Target, Immunity protein 70 from Bacillales: MITANEILSIIGDGTFLGRVFNKDVDWDAELDARDEAEFDQTWSSSYNKLEAIDPSEGTVIHEIRETVFKQTFQITQSPDLAGYVSDDFGLIAKAFENKIDIEFVNHLWDSYRKGSFPR

Starting binder, a nanobody (VHH), numbered sequentially along the chain: EVQLVESGGGLVQAGGSLRLFCAASGFTFGDYAMAWLRQAPGKRREWVADINEFGYPYYADSVKDRFTISRDNAKNTVSLQMNSLKPEDTAIYFCARLKRKFRRRHRRNLESVDYWGQGTQVTVSS

Computed backbone of the complex, before any changes:
Amino acid sequence: MITANEILSIIGDGTFLGRVFNKDVDWDAELDARDEAEFDQTWSSSYNKLEAIDPSEGTVIHEIRETVFKQTFQITQSPDLAGYVSDDFGLIAKAFENKIDIEFVNHLWDSYRKGSFPR
Amino acid sequence: EVQLVESGGGLVQAGGSLRLFCAASGFTFGDYAMAWLRQAPGKRREWVADINEFGYPYYADSVKDRFTISRDNAKNTVSLQMNSLKPEDTAIYFCARLKRKFRRRHRRNLESVDYWGQGTQVTVSS
């Protein structure tokens, strides 16, 4: 399990998210899939578990979320998509910084590492 | 305790301008998206504008190009500059804090709001 600082390093030059988002994909359709009940409820449950353990964001997680938002927006020109991606990285970074092993959150991270937007 | 206090409302002639302010306290302001909503007499509360924690704005079509939302994280304020006001803009304007986890829907709806201000009246005379 990597740290929040290691995540920030990985996304730093923009090539990481470039592999995920520099594609000809119907991103509105991808966001509709993210809004389906099973995915959305699992995401929210994971968020609530982590908030119960650590309600703070901290400087490093905030920086990750901002960097991810800006890079995703720059690539796709979609602020809605950038918001979803920023929220995902906030969740991943919080889990990893607190060393909390949540299968759904690990799946989010693995999807991004493999160059795919998780849905 | 979370508090949102609106100011800057009043009476203005059509074509005029007003600037609304919302002073926020009781939470880490920079971590939250903030919004302005409004409610005209006899109508549902409707979305006007929002600004996320990174400063990216959104506007309802009815106010786009006339209104500007901004935030000052050093002062814990969000503001709404309203230009070219129309009688149809007459409403109580509410400052709102949006849920931090932001229930992931890309559409604006009232379920996204976790705290409301008391509102400030804006009246645009013809």
């Amino acid at each position: 399990m990597i740290t929040a600082n290691e995540i920030l390093s990985i996304i730093g030059d923009g090539t990481f998210l470039g592999r995920v988002f520099n594609k000809d994909v119907d991103w509105d359709a991808e966001l509709d899939a993210r809004d389906e009940a099973e995915f959305d409820q699992t995401w929210s449950s994971s968020y609530n578990k982590l908030e119960a353990i650590d309600p703070s964001e901290g400087t490093v997680i905030h920086e990750i979320r901002e960097t991810v938002f800006k890079q995703t927006f720059q690539i796709t020109q979609s602020p809605d998509l950038a918001g979803y991606v920023s929220d995902d990285f906030g969740l991943i970074a919080k889990a990893f910084e607190n060393k909390i092993d949540i299968e759904f959150v690990n799946h989010l991270w693995d999807s991004y590492r493999k160059g795919s937007f998780p849905r | 305790e979370v508090q949102l206090v609106e100011s800057g409302g009043g009476l203005v002639q059509a074509g005029g301008s007003l600037r609304l302010f919302c002073a926020a306290s009781g939470f880490t302001f920079g971590d939250y998206a903030m919004a302005w909503l409004r409610q005209a007499p006899g109508k549902r509360r409707e979305w006007v504008a929002d600004i996320n924690e990174f400063g990216y704005p959104y506007y309802a079509d009815s106010v786009k190009d006339r209104f500007t939302i901004s935030r000052d994280n050093a002062k814990n304020t969000v503001s709404l500059q309203m230009n070219s006001l129309k009688p149809e803009d007459t409403a109580i304007y509410f400052c709102a804090r949006l849920k931090r986890k932001f229930r992931r829907r890309h559409r604006r709806n009232l379920e996204s709001v976790d705290y409301w201000g008391q509102g400030t009246q804006v009246t645009v005379s013809s």

All structures and binding effects described here, however plausible, are computed predictions rather than measurements.

## Trial 1: Positions 56 and 106

The binder takes two mutations, Tyr56→Ala in CDR2 and His106→Arg in CDR3. Tyr56 rests against target Phe69 and Phe73, and His106 hydrogen-bonds to target Asp35. The pair is predicted to be unfavorable for binding, so the starting binder remains the parent sequence.

Ala56 reaches only Phe69, while Arg106 trades the hydrogen bond for contact with target Asp80. Either loss could be responsible.

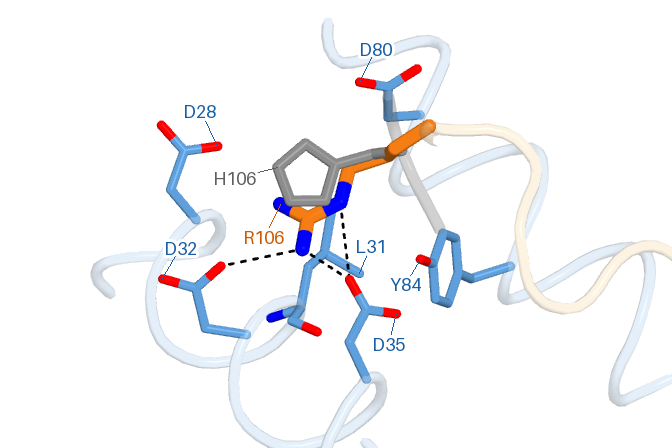
His106→Arg near target Asp32, Asp35 and Asp80, with the old side chain gray, the new one orange and target residues blue. Throughout, dashed lines are the polar contacts of just the one model drawn; the description keeps to bonds found in a majority of the models.

## Trial 2: Position 54

Phe54→Ser removes a CDR2 ring that lies against target Arg65, Glu66 and Phe69. In this variant, the binder's predicted hold on the target is far weaker. No reliable binding pose emerges, plausibly because serine is too small and polar to replace the ring's packing. Phe54 stays.

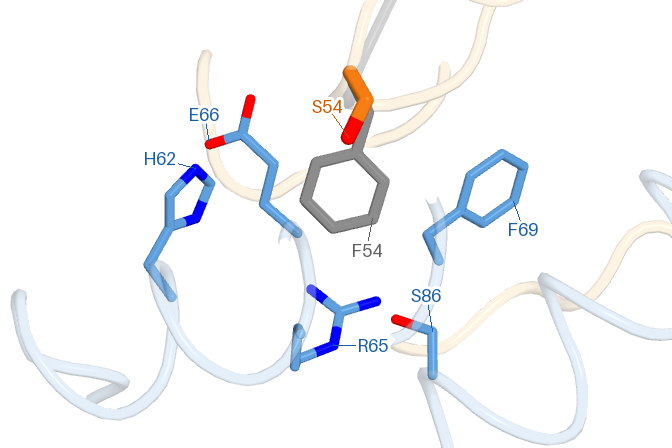
Phe54→Ser, overlaid on the parent's pose, with target His62, Arg65, Glu66 and Phe69.

## Trial 3: Position 30

Gly30→Pro alters a CDR1 residue that only grazes target His62. The model says this mutation leaves the interface essentially intact. Proline makes no lasting target contact, and the loop appears to tolerate its restricted backbone. The parent sequence is unchanged.

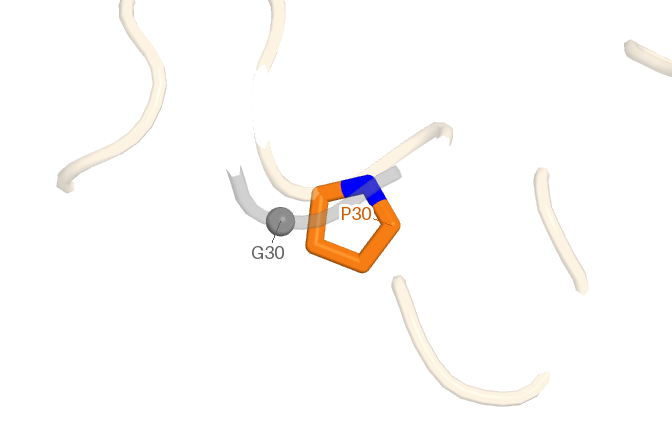
Gly30→Pro, with no target residue close enough to draw.

## Trial 4: Position 104

Next is Arg104→Phe in CDR3, where the arginine leans on target Tyr84. It makes little difference to predicted binding and is not kept. The ring only brushes target Asp80 and Tyr84, and binder Arg100 loses its salt bridge to target Glu51. Neither that bridge nor the packing of Arg104 seems essential.

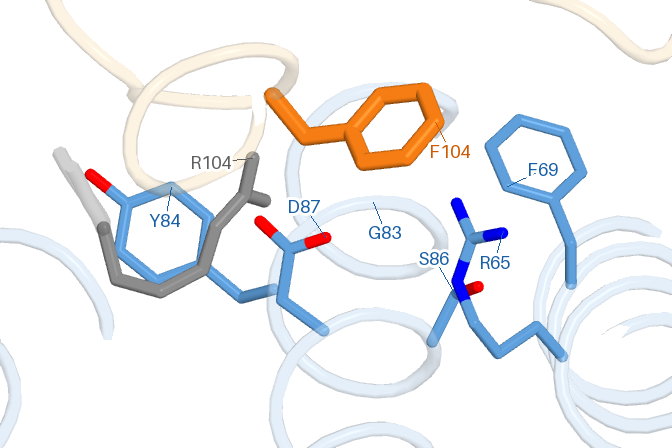
Arg104→Phe, with the old binder overlaid on the new pose, near target Gly83, Tyr84 and Asp87.

## Trial 5: Position 30

Gly30→Ser adds a small polar side chain where the binder skims target His62. Its predicted effect on binding: a probable wash. Serine touches His62 just as lightly, and although binder Phe54 now also meets that histidine, no clear benefit follows. Gly30 stays.

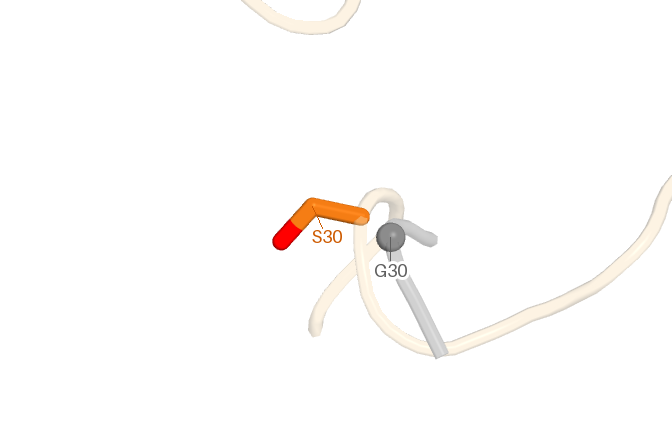
Gly30→Ser, with no target residue within drawing range.

## Trial 6: Positions 54 and 102

Phe54→Met is combined with Phe102→Asn in CDR3. Binder Phe54 sits against target Arg65, Glu66 and Phe69, whereas Phe102 hardly reaches target Asp87. The pair is computed to be strongly unfavorable for binding and is dropped.

The binder can no longer be placed with any certainty. Flexible methionine may be a poor substitute for a flat ring, but its effect cannot be separated from that of Asn102.

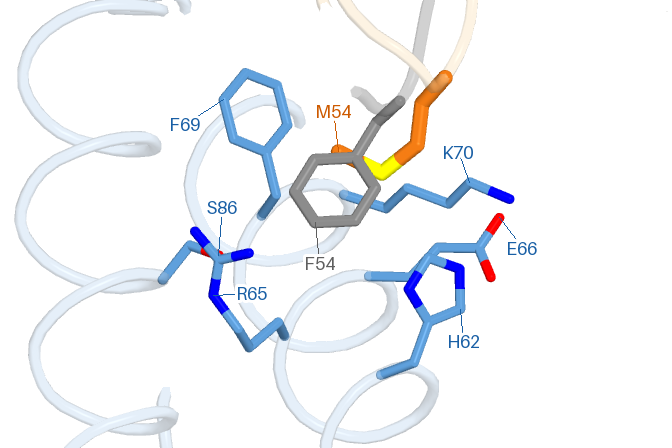
Phe54→Met among target His62, Arg65, Glu66 and Phe69.

## Trial 7: Positions 52 and 100

This trial pairs Asn52→Tyr in CDR2 with Arg100→Val in CDR3. Asn52 grazes target Phe69. Arg100 forms a salt bridge with target Glu51, hydrogen-bonds to the backbone of target Pro55 and lies near the like charge of target Lys94. In this variant, the binder's modelled hold is about the same, and neither mutation is kept.

Tyr52 settles against target Phe69 and Pro79, binder Phe54 gains target His62, and Val100 only brushes target Tyr47. Added packing may offset the lost polar contacts.

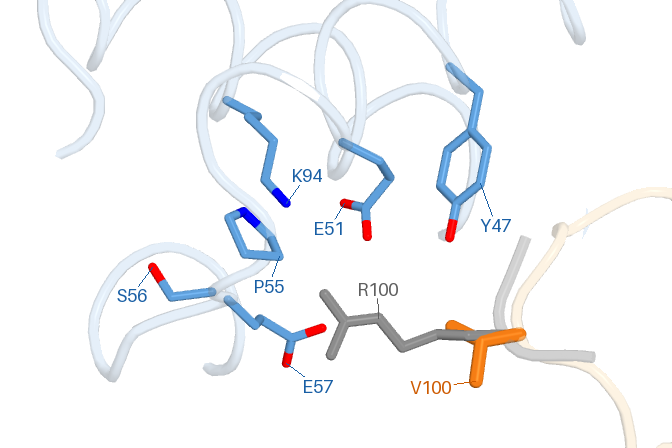
Arg100→Val with target Tyr47, Glu51, Pro55 and Lys94.

## Trial 8: Position 31

Asp31→Asn removes a CDR1 negative charge that sits close to target Glu57. The model says this greatly strengthens the interface, and the variant becomes the parent sequence.

Asn31 rests against Glu57 and hydrogen-bonds to target His62. Binder Arg100 leaves target Glu51, Pro55 and Lys94 to form a salt bridge with Glu57, while binder Phe54 and Tyr56 gain target His62 and Pro79, respectively. A neutral amide of nearly the same size probably relieves repulsion and frees Glu57 to pair with the arginine.

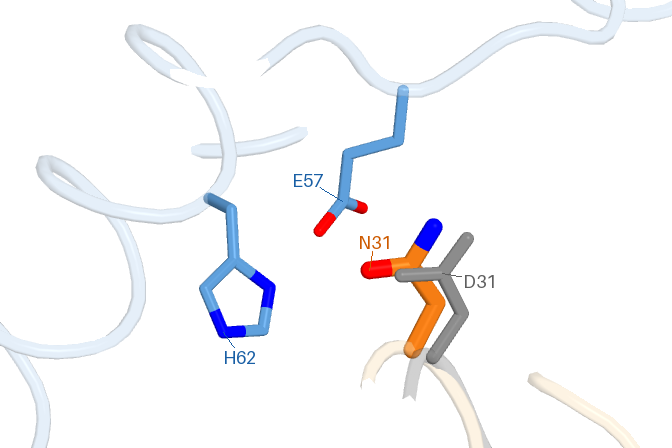
Asp31→Asn beside target Glu57 and His62.

## Trial 9: Position 56

Consider Tyr56→Glu, at a binder ring that now spans target Phe69, Phe73 and Pro79. It hurts predicted binding, so Tyr56 stays. Glutamate keeps both phenylalanines but loses Pro79, and a new contact between binder Arg105 and target Asp28 does not compensate. This nonpolar patch probably offers a carboxylate little in return for the water it must shed.

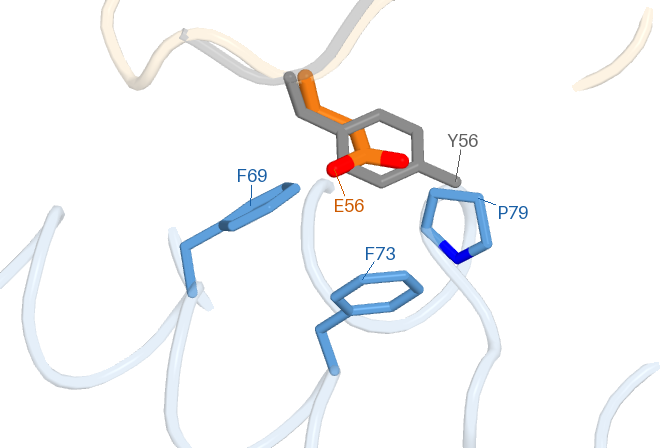
Tyr56→Glu with target Phe69, Phe73 and Pro79.

## Trial 10: Position 100

Arg100→Asp reverses the charge of a binder residue paired with target Glu57 and close to target Arg65. Its predicted effect on binding: a probable impairment, and a large one. The mutation is dropped.

Asp100 lies against target Tyr47, without the salt bridge. Other CDR3 contacts shift too: Phe102 leaves target Tyr84, and Arg104 takes over target Asp40 from Arg103, meeting target Trp43 but approaching the positive target Arg34. The cost likely combines an acid in acidic surroundings with a disturbed loop.

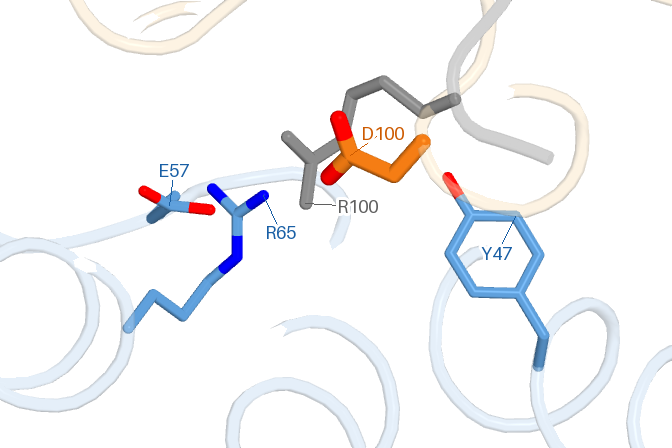
Arg100→Asp with target Tyr47, Glu57 and Arg65.

## Trial 11: Position 101

Lys101→Pro replaces a CDR3 lysine that now makes only glancing contact with target Asp87. The mutation is predicted to be favorable for binding and joins the parent sequence.

Pro101 nestles against target Trp43 and Tyr47, although binder Phe102 loses its contact with target Tyr84. Proline's nonpolar ring suits aromatic surfaces, and its rigidity may also steady the loop.

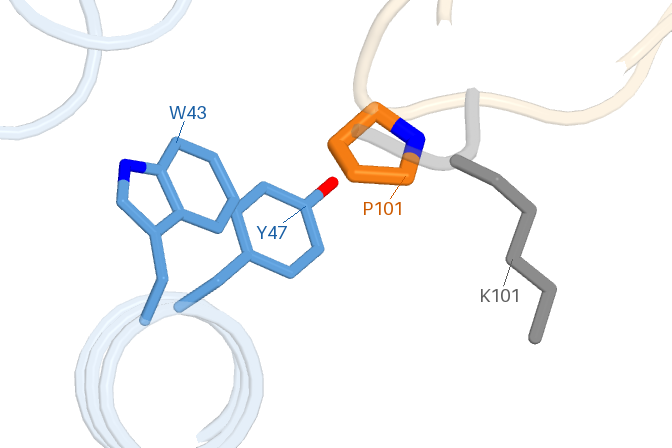
Lys101→Pro, with the old binder overlaid on the new pose, beside target Trp43 and Tyr47.

## Trial 12: Positions 56 and 105

Tyr56→Ser comes with Arg105→Lys in CDR3. Binder Tyr56 covers target Phe69 and Phe73. Arg105 forms salt bridges with target Asp32 and Asp35, hydrogen-bonds to the target's Asp28 backbone and lies along its Leu31 and Asp80. In this variant, the binder's computed hold is roughly unchanged, and the parent sequence stands.

Ser56 keeps only Phe69, Lys105 merely skims target Asp35 and Asp40, and binder Pro101 loses target Tyr47. Binder Phe102 gains target Asp80, Gly83 and Tyr84, which may compensate, but the contacts do not fully explain why so much loss is tolerated.

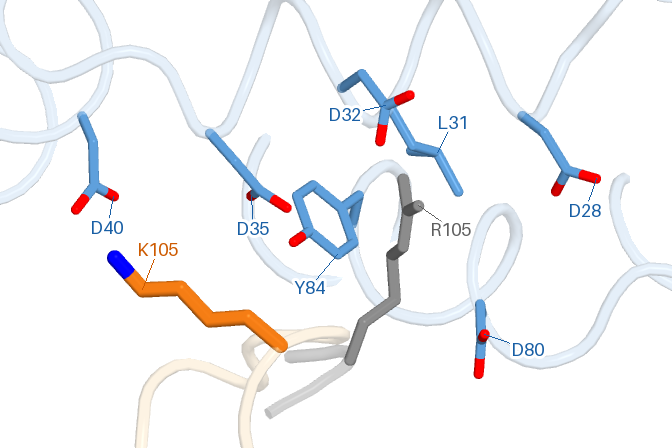
Arg105→Lys with target Asp28, Leu31, Asp32, Asp35, Asp40 and Asp80.

## Trial 13: Position 54

Phe54→Thr puts a short, branched side chain where the binder's ring meets target His62, Arg65, Glu66 and Phe69. The model says this severely weakens the interface, and it yields no dependable pose. Like serine, threonine probably cannot fill the space the ring leaves. Phe54 stays.

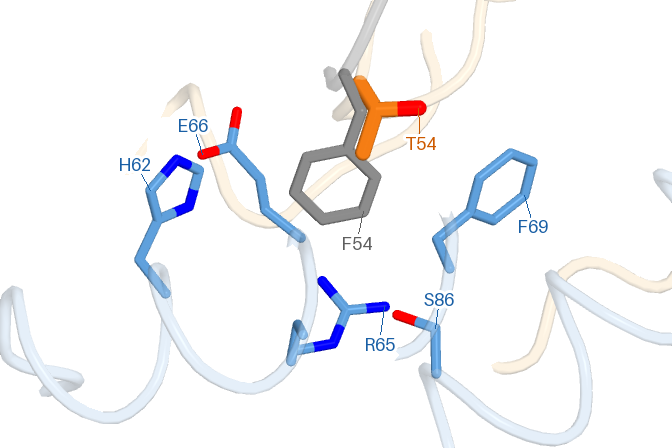
Phe54→Thr among target His62, Arg65, Glu66 and Phe69.

## Trial 14: Positions 56 and 104

Now take Tyr56→His together with Arg104→Thr. Binder Tyr56 contacts target Phe69 and Phe73, and Arg104 currently forms a salt bridge with target Asp40. The pair helps predicted binding, and both mutations enter the parent sequence.

His56 keeps both phenylalanines and adds target Pro79, while Thr104 hydrogen-bonds to target Asp80. The smaller ring may fit the patch better, or threonine may suit the loop better; the gain cannot be assigned to either alone.

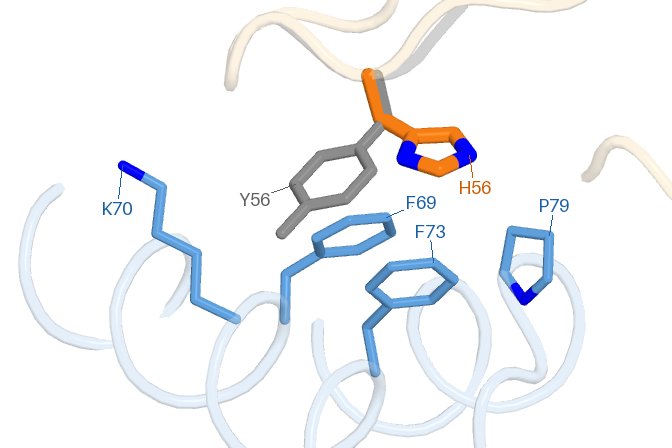
Tyr56→His with target Phe69, Lys70, Phe73 and Pro79.

## Trial 15: Position 53

Glu53→Tyr replaces a CDR2 acid that touches target His62 and forms a salt bridge with target Arg65. Its predicted effect on binding: a probable impairment, by a wide margin. Tyrosine still lies against Arg65 and hydrogen-bonds to it, which suggests that a bulky neutral partner cannot replace the charge pairing. Glu53 stays.

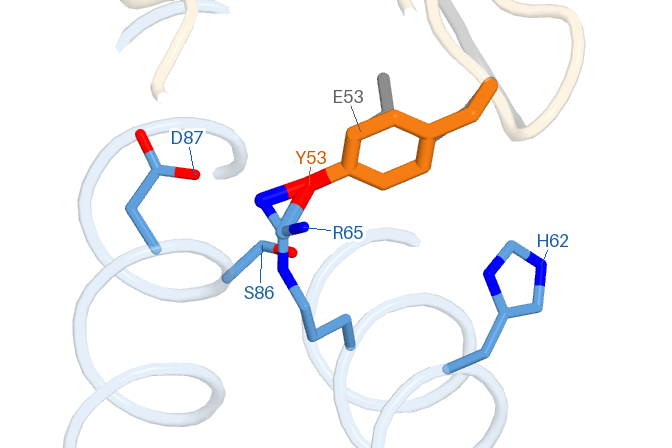
Glu53→Tyr with target His62, Arg65, Ser86 and Asp87.

## Trial 16: Positions 54 and 104

Phe54→His is paired with Thr104→Val. Binder Phe54 sits among target His62, Arg65, Glu66 and Phe69, and Thr104 hydrogen-bonds to target Asp80. The pair is predicted to be highly unfavorable for binding and is dropped.

His54 gains hydrogen bonds to target Glu66 and Ser86 but loses His62. Binder Glu53 also leaves His62 and nears the like charge of target Asp87. Val104, lacking a hydroxyl, only grazes Asp80. A polar ring at 54, the missing hydrogen bond at 104, or both could explain the result.

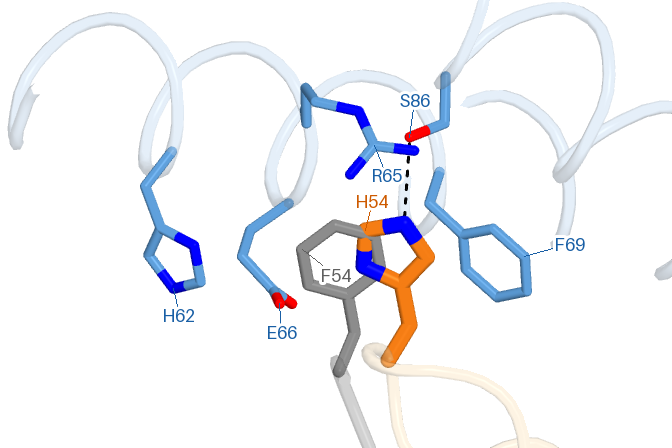
Phe54→His among target His62, Arg65, Glu66, Phe69 and Ser86.

## Trial 17: Position 100

Arg100→Asp is tried on the current parent sequence, where the arginine still pairs with target Glu57 near target Arg65. In this variant, the binder's predicted hold is weaker, so Arg100 stays. The backbone of Asp100 hydrogen-bonds to target Tyr47, but its carboxylate lies near Glu57, likely turning attraction into repulsion.

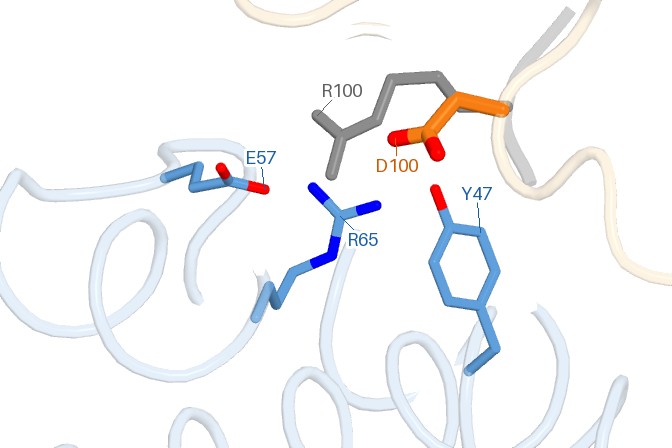
Arg100→Asp beside target Tyr47, Glu57 and Arg65.

## Trial 18: Position 30

Gly30→Asn adds an amide where the binder lightly touches target His62. The model says this leaves the interface much as it is. Asparagine also only brushes His62, consistent with a position at the edge of the site. It is not carried forward.

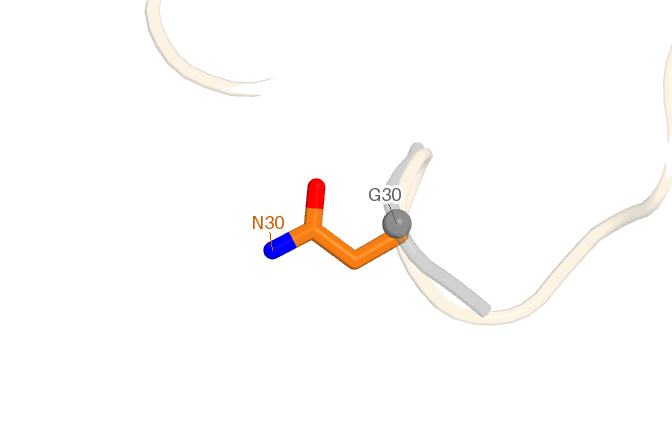
Gly30→Asn, with no target residue near enough to show.

## The best design

The best design comes from trial 14 and carries Asp31→Asn, Tyr56→His, Lys101→Pro and Arg104→Thr. It is predicted to bind far better than the starting nanobody, in a well-defined pose.

Final sequence: EVQLVESGGGLVQAGGSLRLFCAASGFTFGNYAMAWLRQAPGKRREWVADINEFGHPYYADSVKDRFTISRDNAKNTVSLQMNSLKPEDTAIYFCARLKRPFRTRHRRNLESVDYWGQGTQVTVSS

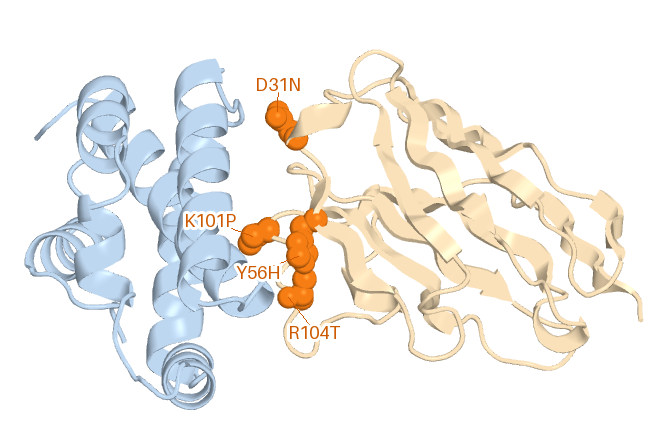
The whole final complex, with the target pale blue, the binder pale orange and side chains that differ from the start as orange spheres.

## What this target wants

In the binder's CDR2, the predictions favor phenylalanine at 54, set against target His62, Arg65, Glu66 and Phe69; every variant lacking it fares far worse. Beside it they favor glutamate at 53 to pair with target Arg65. A ring at 56 suits target Phe69, Phe73 and Pro79, although serine is tolerated in one double mutant. In CDR1, a neutral amide at 31 gives the largest predicted gain, while position 30 accepts every substitution tried.

In CDR3, the predictions favor proline at 101 against target Trp43 and Tyr47, with mostly basic or polar side chains facing the target's acids. Binder Arg100 pairs with target Glu57, Arg103 with target Asp40 and Asp87, and Arg105 with target Asp32 and Asp35, while Thr104 hydrogen-bonds to target Asp80. The need for these exact residues is less certain: Arg103 is never mutated, Thr104 is never isolated, and Val100 and Lys105 each appear in a neutral double mutant.

The predictions argue against acids at binder positions 31, 56 and 100, against trading the acid at 53 for a bulky neutral residue, and against giving up the phenyl ring at 54.